# Antibody design against the molybdopterin synthase sulfur carrier subunit

The target is the bacterial molybdopterin synthase sulfur carrier subunit (residues unprefixed): MIRILYFAKLVDLLGCSSEDVDPPPAVADVAGLLAWLRERGPRWARILQSDAVKVTVNKSFADPGTQVRDGDEVAIVSVGI

The starting antibody Fv (heavy chain H:, light chain L:, each numbered sequentially): VH: QVQLQESGAELVRPGASVKLSCKASGYNYDIGPMNWVKQRPGQGLEWIGNINFGKGKTNYNQKFKDKATLTVDKSSNTAYIQLSSPTSEDSAVYYCTRGSGGFDYWGQGTTLTVSA VL: DIQLTQSPALMSASPGEKVTMTCSASSSVNFFYWYQQKPRSSPKPWIYLAFFRMSGVPARFSGSGSGTSYSLTISSMEAEDAATYYCQQTDTSPPTFGGGTKLELK

Structure prediction before any mutation:
Amino acid sequence: MIRILYFAKLVDLLGCSSEDVDPPPAVADVAGLLAWLRERGPRWARILQSDAVKVTVNKSFADPGTQVRDGDEVAIVSVGI
Amino acid sequence: QVQLQESGAELVRPGASVKLSCKASGYNYDIGPMNWVKQRPGQGLEWIGNINFGKGKTNYNQKFKDKATLTVDKSSNTAYIQLSSPTSEDSAVYYCTRGSGGFDYWGQGTTLTVSA
Amino acid sequence: DIQLTQSPALMSASPGEKVTMTCSASSSVNFFYWYQQKPRSSPKPWIYLAFFRMSGVPARFSGSGSGTSYSLTISSMEAEDAATYYCQQTDTSPPTFGGGTKLELK
């Protein structure tokens, strides 16, 4: 179970303020998590492009290779809109 | 557009319980937790607590847990704060504001005056 | 609770001057924010997660810092920037705010 928080205008763009997810085991890092979320549809794919957001894992800024594990808290914020 | 509309100014006597409201509008999704923030005249900001509209789960600042009770009415998208046994220390502007992290939408504030 | 201490409590600047105000935290935080408040108005979100200007915030504003030390900078003061600025952390419950820096136009 990973807790995802959407900050500021992402709440309104995605229609979601937070969620708990159980991604497949193949989702092992930030890049994989974003890709998995983008599969939800065109709106998610457009908004969660890697150059349009910043991500934290357990309140530390992360890069695409940063691991995500069960029990982690992930926050996502838009930087390019 | 998300809007937070707070109830009007209140003047109460000490000990007379008071309930303030914050109506959230301009959306059709879960906008996240609603926070309440106190600001006394000429002083800073204090977080009182928050409430989740969906599940009604509350988190309180320990300082306020015996002073404030947070509730929601899901059918009207309205959050409430009830202040028990008000004293002059409770005279302040009370804001409702949205966010799990930083607070990005704020109500206009409700001024509460507790007169002796 | 994490205490945020803002410095200075009161300052003045002339149009065109560079303004820097600081906020120090009693322990390390990463989730850090700035708000602008004018008289008779609610606080406005200003800088999100220490670094990101909210929509409509002029480019002359920037945030910096990490750990226990954060700053808000205005590269060139304008009359409309006169306000009280508050810092906030949300790393540890309860979220806490600094006492504010009141910035006046000289």
């Amino acid at each position: 179970m990973i807790r995802i928080l959407y900050f500021a205008k992402l709440v309104d763009l995605l229609g979601c303020s937070s969620e708990d997810v159980d991604p497949p085991p193949a989702v092992a890092d930030v890049a994989g998590l974003l890709a998995w979320l983008r599969e939800r549809g065109p709106r998610w794919a457009r908004i969660l492009q890697s150059d349009a957001v910043k991500v934290t894992v357990n309140k530390s800024f992360a890069d695409p290779g940063t691991q995500v594990r069960d029990g982690d808290e992930v926050a996502i914020v838009s930087v390019g809109i | 557009q998300v809007q937070l509309q707070e109830s009007g100014a209140e003047l109460v006597r000490p000990g007379a319980s008071v309930k303030l409201s914050c109506k959230a509008s301009g959306y059709n999704y879960d906008i996240g937790p609603m926070n309440w923030v106190k600001q006394r005249p000429g002083q800073g900001l204090e977080w009182i607590g928050n409430i989740n509209f969906g599940k009604g789960k509350t988190n309180y600042n320990q300082k306020f847990k015996d002073k404030a009770t947070l509730t929601v009415d899901k059918s009207s998208n309205t959050a409430y704060i009830q202040l028990s046994s008000p004293t002059s220390e409770d005279s302040a502007v009370y804001y409702c504001t949205r966010g799990s992290g930083g607070f990005d939408y704020w109500g206009q504030g409700t001024t509460l005056t507790v007169s002796a | 609770d994490i205490q945020l201490t803002q410095s200075p409590a009161l300052m003045s600047a002339s149009p065109g001057e560079k303004v820097t105000m600081t906020c120090s935290a009693s322990s390390s935080v990463n989730f850090f924010y700035w708000y602008q408040q004018k008289p008779r108005s609610s606080p406005k979100p200003w800088i999100y997660l220490a670094f990101f200007r909210m929509s409509g915030v002029p480019a002359r504003f920037s945030g910096s810092g990490s750990g226990t030390s954060y700053s808000l900078t205005i590269s060139s003061m304008e009359a409309e920037d006169a306000a009280t600025y508050y810092c906030q952390q949300t790393d540890t419950s309860p979220p806490t705010f600094g006492g504010g820096t009141k910035l006046e136009l000289k």

All structures and binding effects here are model predictions, and experiments might show something different.

## Design 1: H:G101H

Replacing H:Gly101 in CDR-H3 with histidine has a large negative predicted effect relative to the starting design. The glycine only grazes Phe7, and with histidine the complex has no reliable modelled pose, so no new contacts explain the result. The loop may struggle to accommodate a ring in this sequence background. The starting design remains the running best.

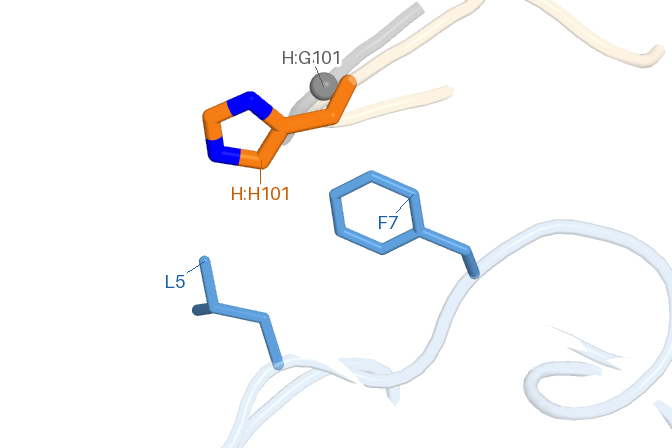
H:G101H near target Leu5 and Phe7, with the old side chain in gray, the new one in orange and target residues in blue. Only one of the repeated predictions is pictured each time, with dashes for its possible hydrogen bonds; the description keeps to bonds found in a majority of the models.

## Design 2: H:G32L

With leucine in place of H:Gly32 in CDR-H1, predicted affinity decreases sharply. The glycine makes a backbone hydrogen bond to Ser17, whereas the variant cannot be placed on the target with confidence. Glycine permits close approaches and unusual backbone angles, and a branched side chain could interfere with either. The replacement is discarded.

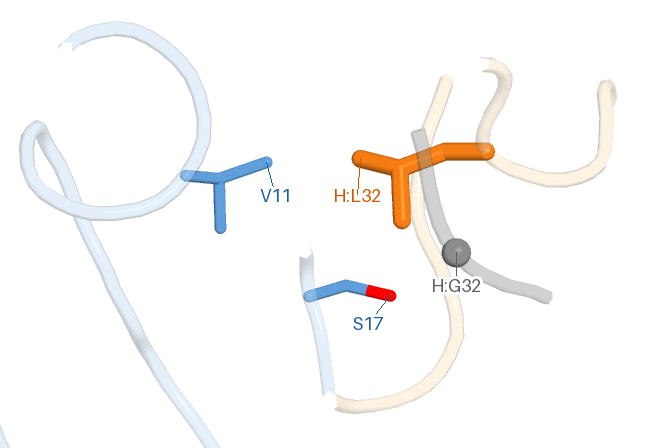
H:G32L beside target Val11 and Ser17.

## Design 3: H:D104P

Proline at H:Asp104 in CDR-H3 is expected to reduce affinity greatly. The aspartate rests against Ala8 and lies near the similarly charged Asp12. Proline removes that charge, but no dependable pose emerges. It also restricts the backbone and lacks an amide hydrogen, which may disturb the loop more than any relief of repulsion can repay. The aspartate stays.

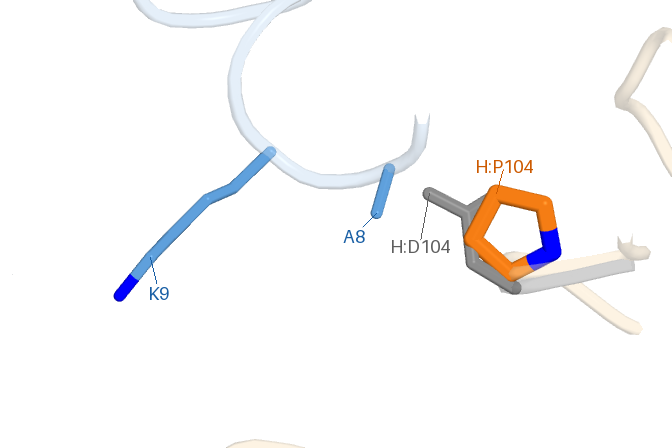
H:D104P laid onto the earlier design's pose, with target Ala8 and Lys9.

## Design 4: H:I31W

The predicted effect of exchanging H:Ile31 in CDR-H1 for tryptophan is strongly negative. Isoleucine makes only glancing contact with Val11 and Ser17, and the tryptophan variant has an uncertain binding pose. A light contact need not mean there is space to fill, and the indole may simply be too bulky here. The running best is unchanged.

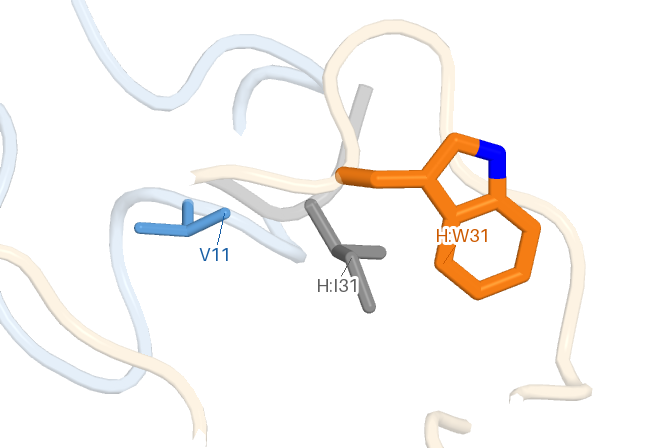
H:I31W laid onto the earlier design's pose, next to target Val11.

## Design 5: H:Y29F, L:N30F and L:F31Y

This design combines H:Y29F in CDR-H1 with L:N30F and L:F31Y in CDR-L1, and predicted affinity increases greatly.

L:Asn30 donates a hydrogen bond to the Lys59 backbone, while its successor, L:Phe30, lies against Thr56, Lys59 and Phe61. At the next position, L:Phe31 contacts Phe7, Thr56 and Lys59. L:Tyr31 keeps Phe7 and Lys59, trades Thr56 for Leu5 and Glu73, and hydrogen-bonds to Glu73. Tyrosine plausibly suits this mixed surface because its ring covers nonpolar atoms while its hydroxyl can pair with a carboxylate.

In the heavy chain, H:Tyr29 packs against Val11, Asp12 and Gly15 and hydrogen-bonds to Asp12, but H:Phe29 has no persistent target contact. H:Ile31 now settles against Val11 and Gly15 and forms a backbone-to-backbone hydrogen bond with Ser17. Elsewhere, L:Leu49 loses Val77, and L:Asp91 loses its backbone hydrogen bond to Lys59.

The gain cannot be assigned to any one replacement. All three are carried forward in the new running best.

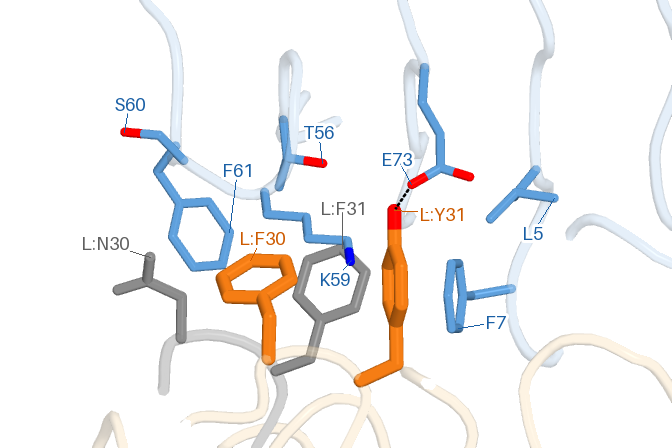
L:F31Y and L:N30F with target Leu5, Phe7, Thr56, Lys59, Ser60, Phe61 and Glu73.

## Design 6: L:D91S

Changing L:Asp91 in CDR-L3 to serine is expected to reduce affinity. In the running best, the aspartate forms a salt bridge with Lys59. The shorter, neutral serine scarcely reaches that lysine, so the lost charge pairing is the likely cost. The aspartate is retained.

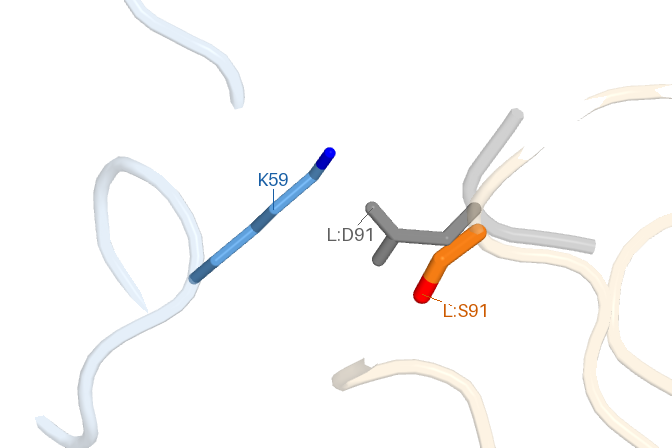
L:D91S opposite target Lys59.

## Design 7: L:F52Y

Predicted affinity decreases when L:Phe52 in CDR-L2 becomes tyrosine. Both rings sit against Lys54, Phe61 and Val77, and the variant even adds contacts from L:Phe30 to Ser60 and from L:Leu49 to Val77. These contacts do not explain the decline. One possibility is that the hydroxyl gives up some solvation without finding a hydrogen-bond partner. Phenylalanine stays.

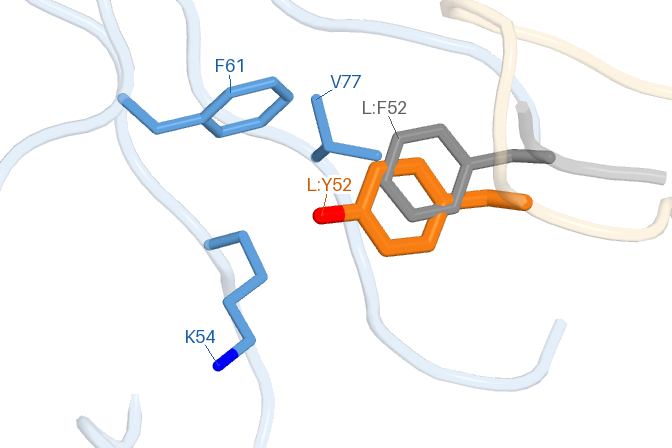
L:F52Y among target Lys54, Phe61 and Val77.

## Design 8: H:R98K

Lysine in place of H:Arg98 in CDR-H3 has a large negative predicted effect. Arginine forms a salt bridge with Asp12 on a target helix, while lysine holds no consistent contact. H:Tyr105 gains a hydrogen bond to Asp12 and H:Asp104 is no longer close to that like charge, but H:Ile31 loses its backbone bond to Ser17.

Positive charge alone appears insufficient. Arginine's longer reach and broad guanidinium group probably matter for engaging this carboxylate, and the running best keeps it.

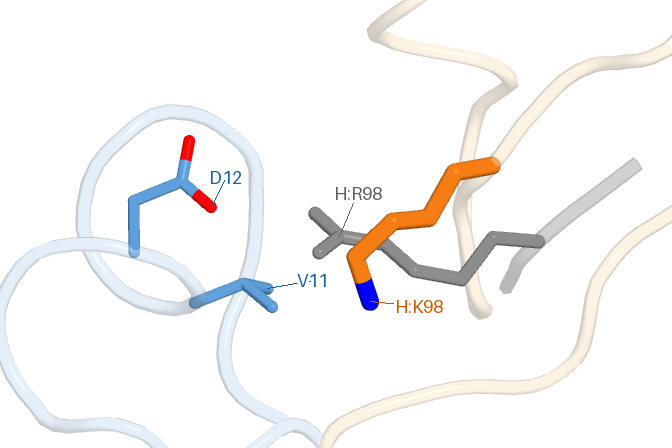
H:R98K near target Val11 and Asp12.

## Design 9: L:Y48Q

Replacing the framework residue L:Tyr48 with glutamine leaves predicted affinity about the same. Tyrosine covers Phe7, Ala8 and Val77. Glutamine keeps only the Phe7 packing but hydrogen-bonds to the Ala8 backbone. Hydrogen bonds also appear from H:Ser100 to Ser17 and from H:Tyr105 to Asp12, and L:Met54 meets Ala8. The new contacts may offset the lost ones, and the replacement is not adopted.

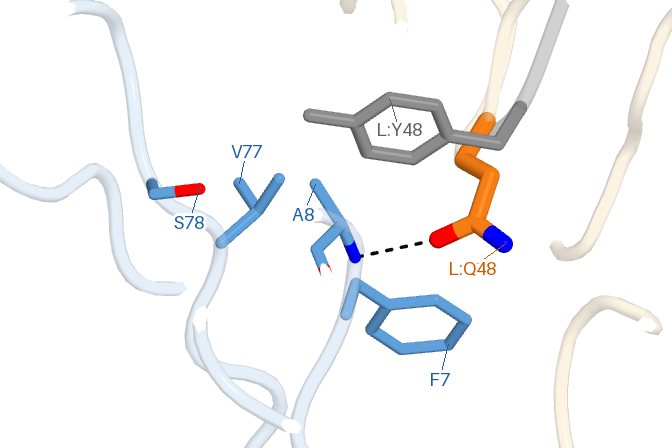
L:Y48Q with target Phe7, Ala8, Val77 and Ser78.

## Design 10: H:G101N, H:D104E and L:L49V

Together, H:G101N and H:D104E in CDR-H3 and L:L49V in CDR-L2 produce little change in predicted affinity.

Where H:Gly101 just brushes Phe7, asparagine packs against it and hydrogen-bonds to the target backbone at Tyr6 and Ser17. H:Glu104 contacts Ala8 without the aspartate's close approach to Asp12, and L:Val49 touches Phe7 as leucine does. H:Tyr105 gains packing and a hydrogen bond with Asp12, and L:Tyr48 bonds to Ser78. However, H:Ile31 loses both Val11 and its backbone bond to Ser17.

Gains and losses may cancel, although the individual effects cannot be separated. Design 5 remains the running best.

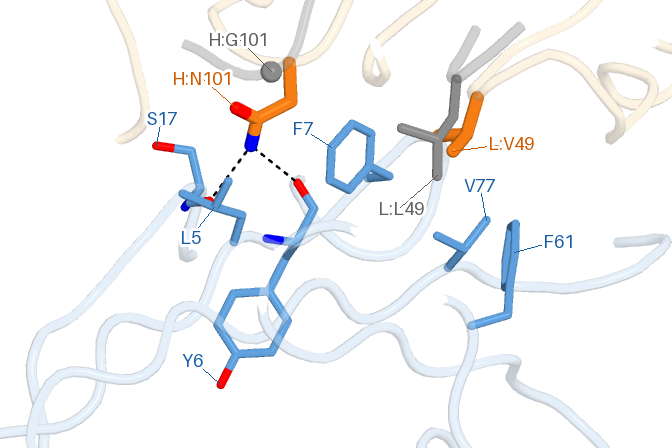
H:G101N and L:L49V with target Leu5, Tyr6, Phe7, Ser17, Phe61 and Val77.

## Design 11: H:G101H

Histidine replaces H:Gly101, now in the background of design 5, and is expected to enhance affinity. The glycine's faint contact with Phe7 gives way to packing against both Leu5 and Phe7, so the ring probably helps by covering more of this nonpolar strand surface.

The same replacement is strongly unfavorable in the predictions for design 1. The two backgrounds differ only by H:Y29F, L:N30F and L:F31Y, which suggests that these reshape the interface so that histidine fits. This design becomes the running best.

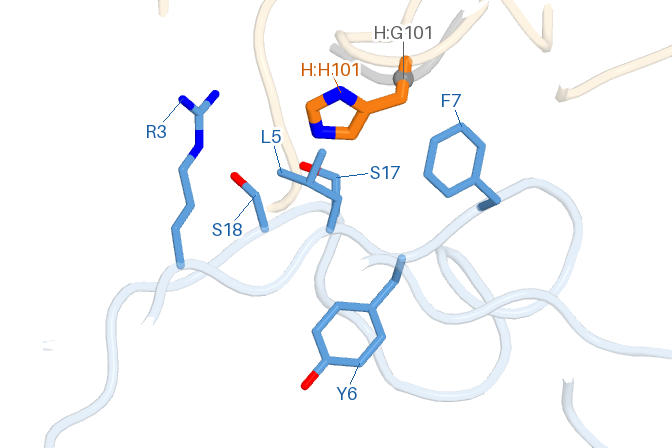
H:G101H with target Arg3, Leu5, Tyr6, Phe7, Ser17 and Ser18.

## Design 12: L:Y31H

When L:Tyr31 in CDR-L1 becomes histidine, predicted affinity decreases steeply. Tyrosine spans Leu5, Phe7, Lys59 and Glu73 and hydrogen-bonds to the glutamate, whereas histidine retains only Phe7. The smaller ring seems unable to bridge these residues. This supports an important role for tyrosine, though it does not separate the value of the packing from that of the hydrogen bond. The replacement is dropped.

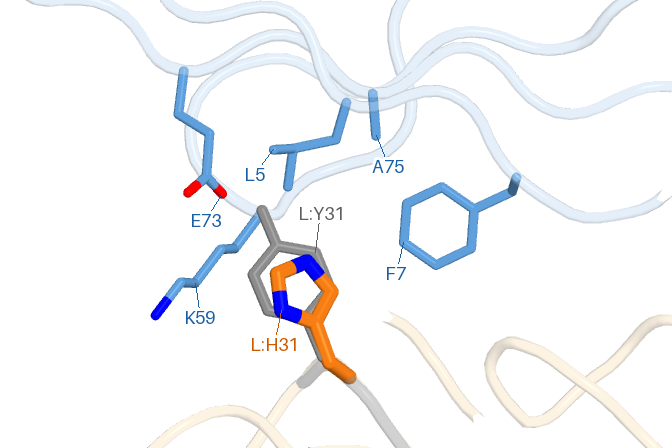
L:Y31H with target Leu5, Phe7, Lys59, Glu73 and Ala75.

## Design 13: L:F51I

The predicted effect of isoleucine at L:Phe51 in CDR-L2 is roughly neutral. Either side chain rests against Phe61, which suggests that this contact needs nonpolar surface but not necessarily an aromatic ring. The running best keeps phenylalanine.

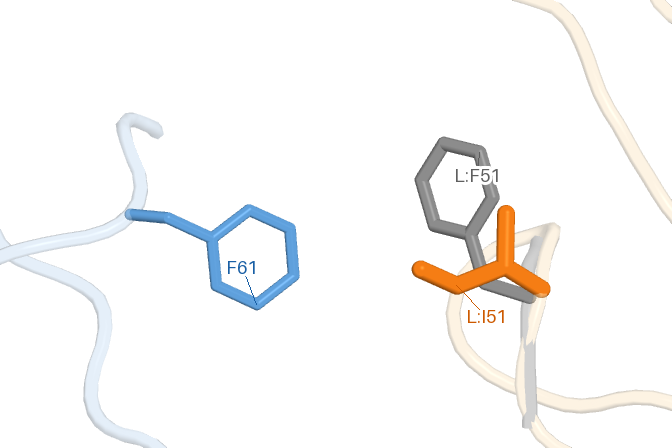
L:F51I against target Phe61.

## Design 14: H:G32S, H:R98I and L:Y48H

Combining H:G32S in CDR-H1, H:R98I in CDR-H3 and L:Y48H in the framework is expected to reduce affinity.

H:Gly32 lightly touches Ser17, and serine adds only a marginal contact with Val11. H:Ile98 loses arginine's salt bridge to Asp12 and makes no lasting contact of its own. L:His48 keeps tyrosine's packing with Phe7 and Ala8, gives up Val77, and hydrogen-bonds to the backbone of Ala8 instead of Ser78. H:Ile31 loses Val11 and gains Cys16, H:Tyr105 packs against and bonds to Asp12, and H:Asp104 no longer sits close to that acid.

The missing salt bridge is a plausible cause given design 8, but this combination does not isolate it. None of the three is kept.

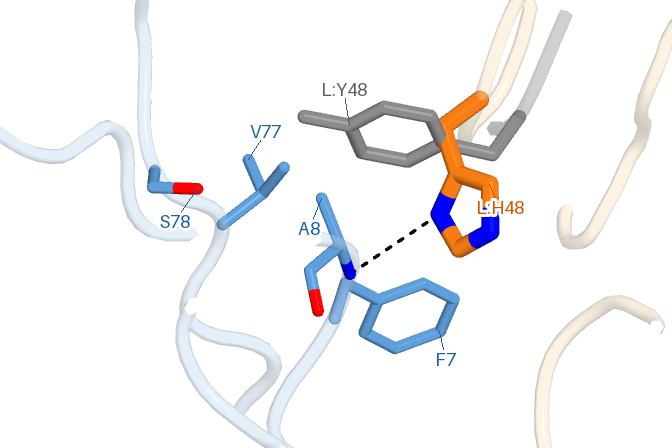
L:Y48H beside target Phe7, Ala8, Val77 and Ser78.

## Design 15: L:Y48F

Phenylalanine at the framework position L:Tyr48 leaves predicted affinity essentially unchanged. Tyrosine contacts Phe7, Ala8 and Val77 and bonds to the Ser78 backbone, while phenylalanine only skims Ala8. L:Leu49 also loses Phe61. The contacts do not explain why this costs so little, but together with the glutamine result it suggests a tolerant position. Tyrosine is retained.

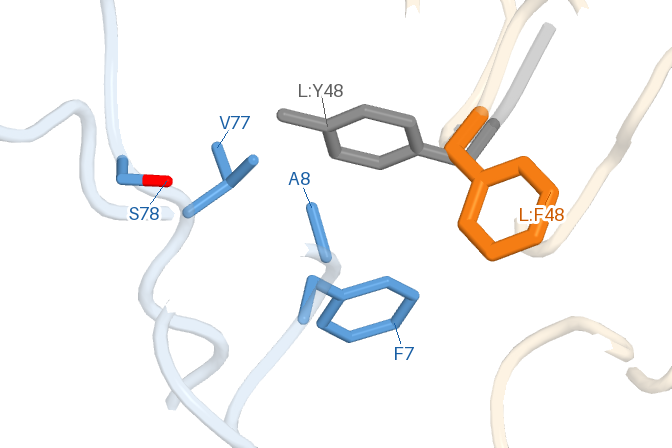
L:Y48F near target Phe7, Ala8, Val77 and Ser78.

## Design 16: H:G102S

Replacing H:Gly102 in CDR-H3 with serine has a positive predicted effect. Glycine makes no regular target contact, whereas serine fits against Phe7. H:Ile31 loses a backbone hydrogen bond to Ser17, and L:Leu49 loses Phe61. The small side chain may fill a gap beside Phe7, and it could also make the loop less flexible. This design becomes the running best.

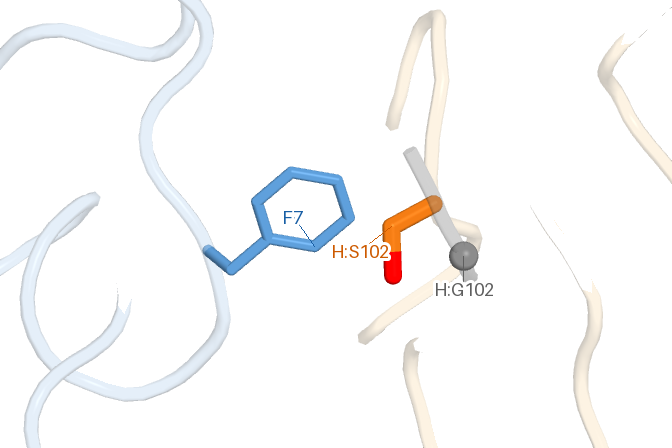
H:G102S next to target Phe7.

## Design 17: L:D91R

Arginine in place of L:Asp91 in CDR-L3 is expected to reduce affinity greatly. The salt bridge with Lys59 disappears, and arginine packs against the lysine, bringing two positive charges together. The predicted penalty is larger than for serine in design 6, consistent with adding repulsion as well as removing attraction. The aspartate stays.

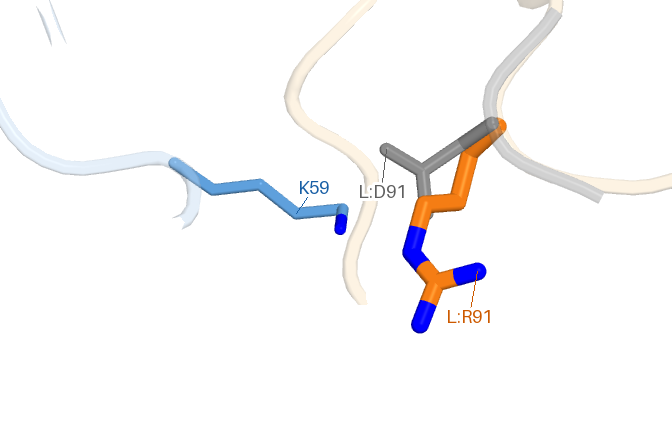
L:D91R facing target Lys59.

## The overall best design

Design 16 is the best overall, carrying H:Y29F, H:G101H, H:G102S, L:N30F and L:F31Y. Its predicted affinity is much higher than that of the starting design, and its interface is modelled with confidence.

Its sequence is: VH: QVQLQESGAELVRPGASVKLSCKASGYNFDIGPMNWVKQRPGQGLEWIGNINFGKGKTNYNQKFKDKATLTVDKSSNTAYIQLSSPTSEDSAVYYCTRGSHSFDYWGQGTTLTVSA VL: DIQLTQSPALMSASPGEKVTMTCSASSSVFYFYWYQQKPRSSPKPWIYLAFFRMSGVPARFSGSGSGTSYSLTISSMEAEDAATYYCQQTDTSPPTFGGGTKLELK

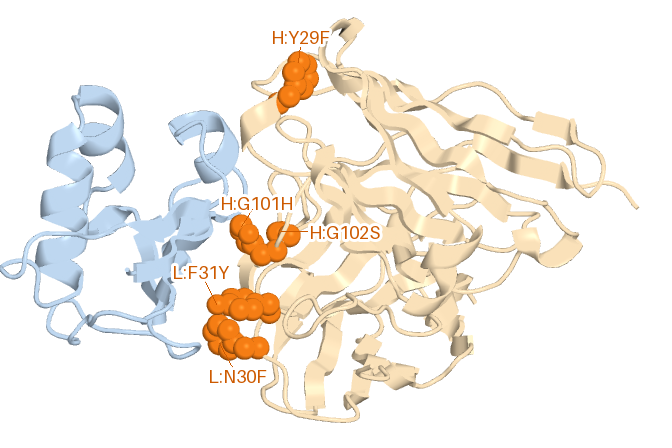
The whole final complex, with the target in pale blue, the binder in pale orange and side chains that differ from the start as orange spheres.

## What this target wants from a binder

The predictions favor close coverage of the strand surface around Leu5 and Phe7. H:His101 and L:Tyr31 contact both, while H:Ser102, L:Tyr33, L:Tyr48 and L:Leu49 also surround Phe7. Position L:31 does best with a tyrosine that reaches Glu73, and H:102 with a small serine. Histidine at H:101, which also bonds to the Tyr6 backbone in the final model, is favored only with the replacements of design 5 in place.

Around Phe61, the favored side chains are nonpolar: phenylalanine at L:30 and L:52, and phenylalanine or isoleucine at L:51. On either side of the packed surface, the predictions favor two salt bridges, H:Arg98 with Asp12 and L:Asp91 with Lys59. Position L:48 is more forgiving and accepts glutamine or phenylalanine.

The predictions disfavor lysine at H:98, serine or especially arginine at L:91, histidine at L:31 and an added hydroxyl at L:52. In the starting background, they also argue against extra bulk at H:31 or H:32 and against proline at H:104.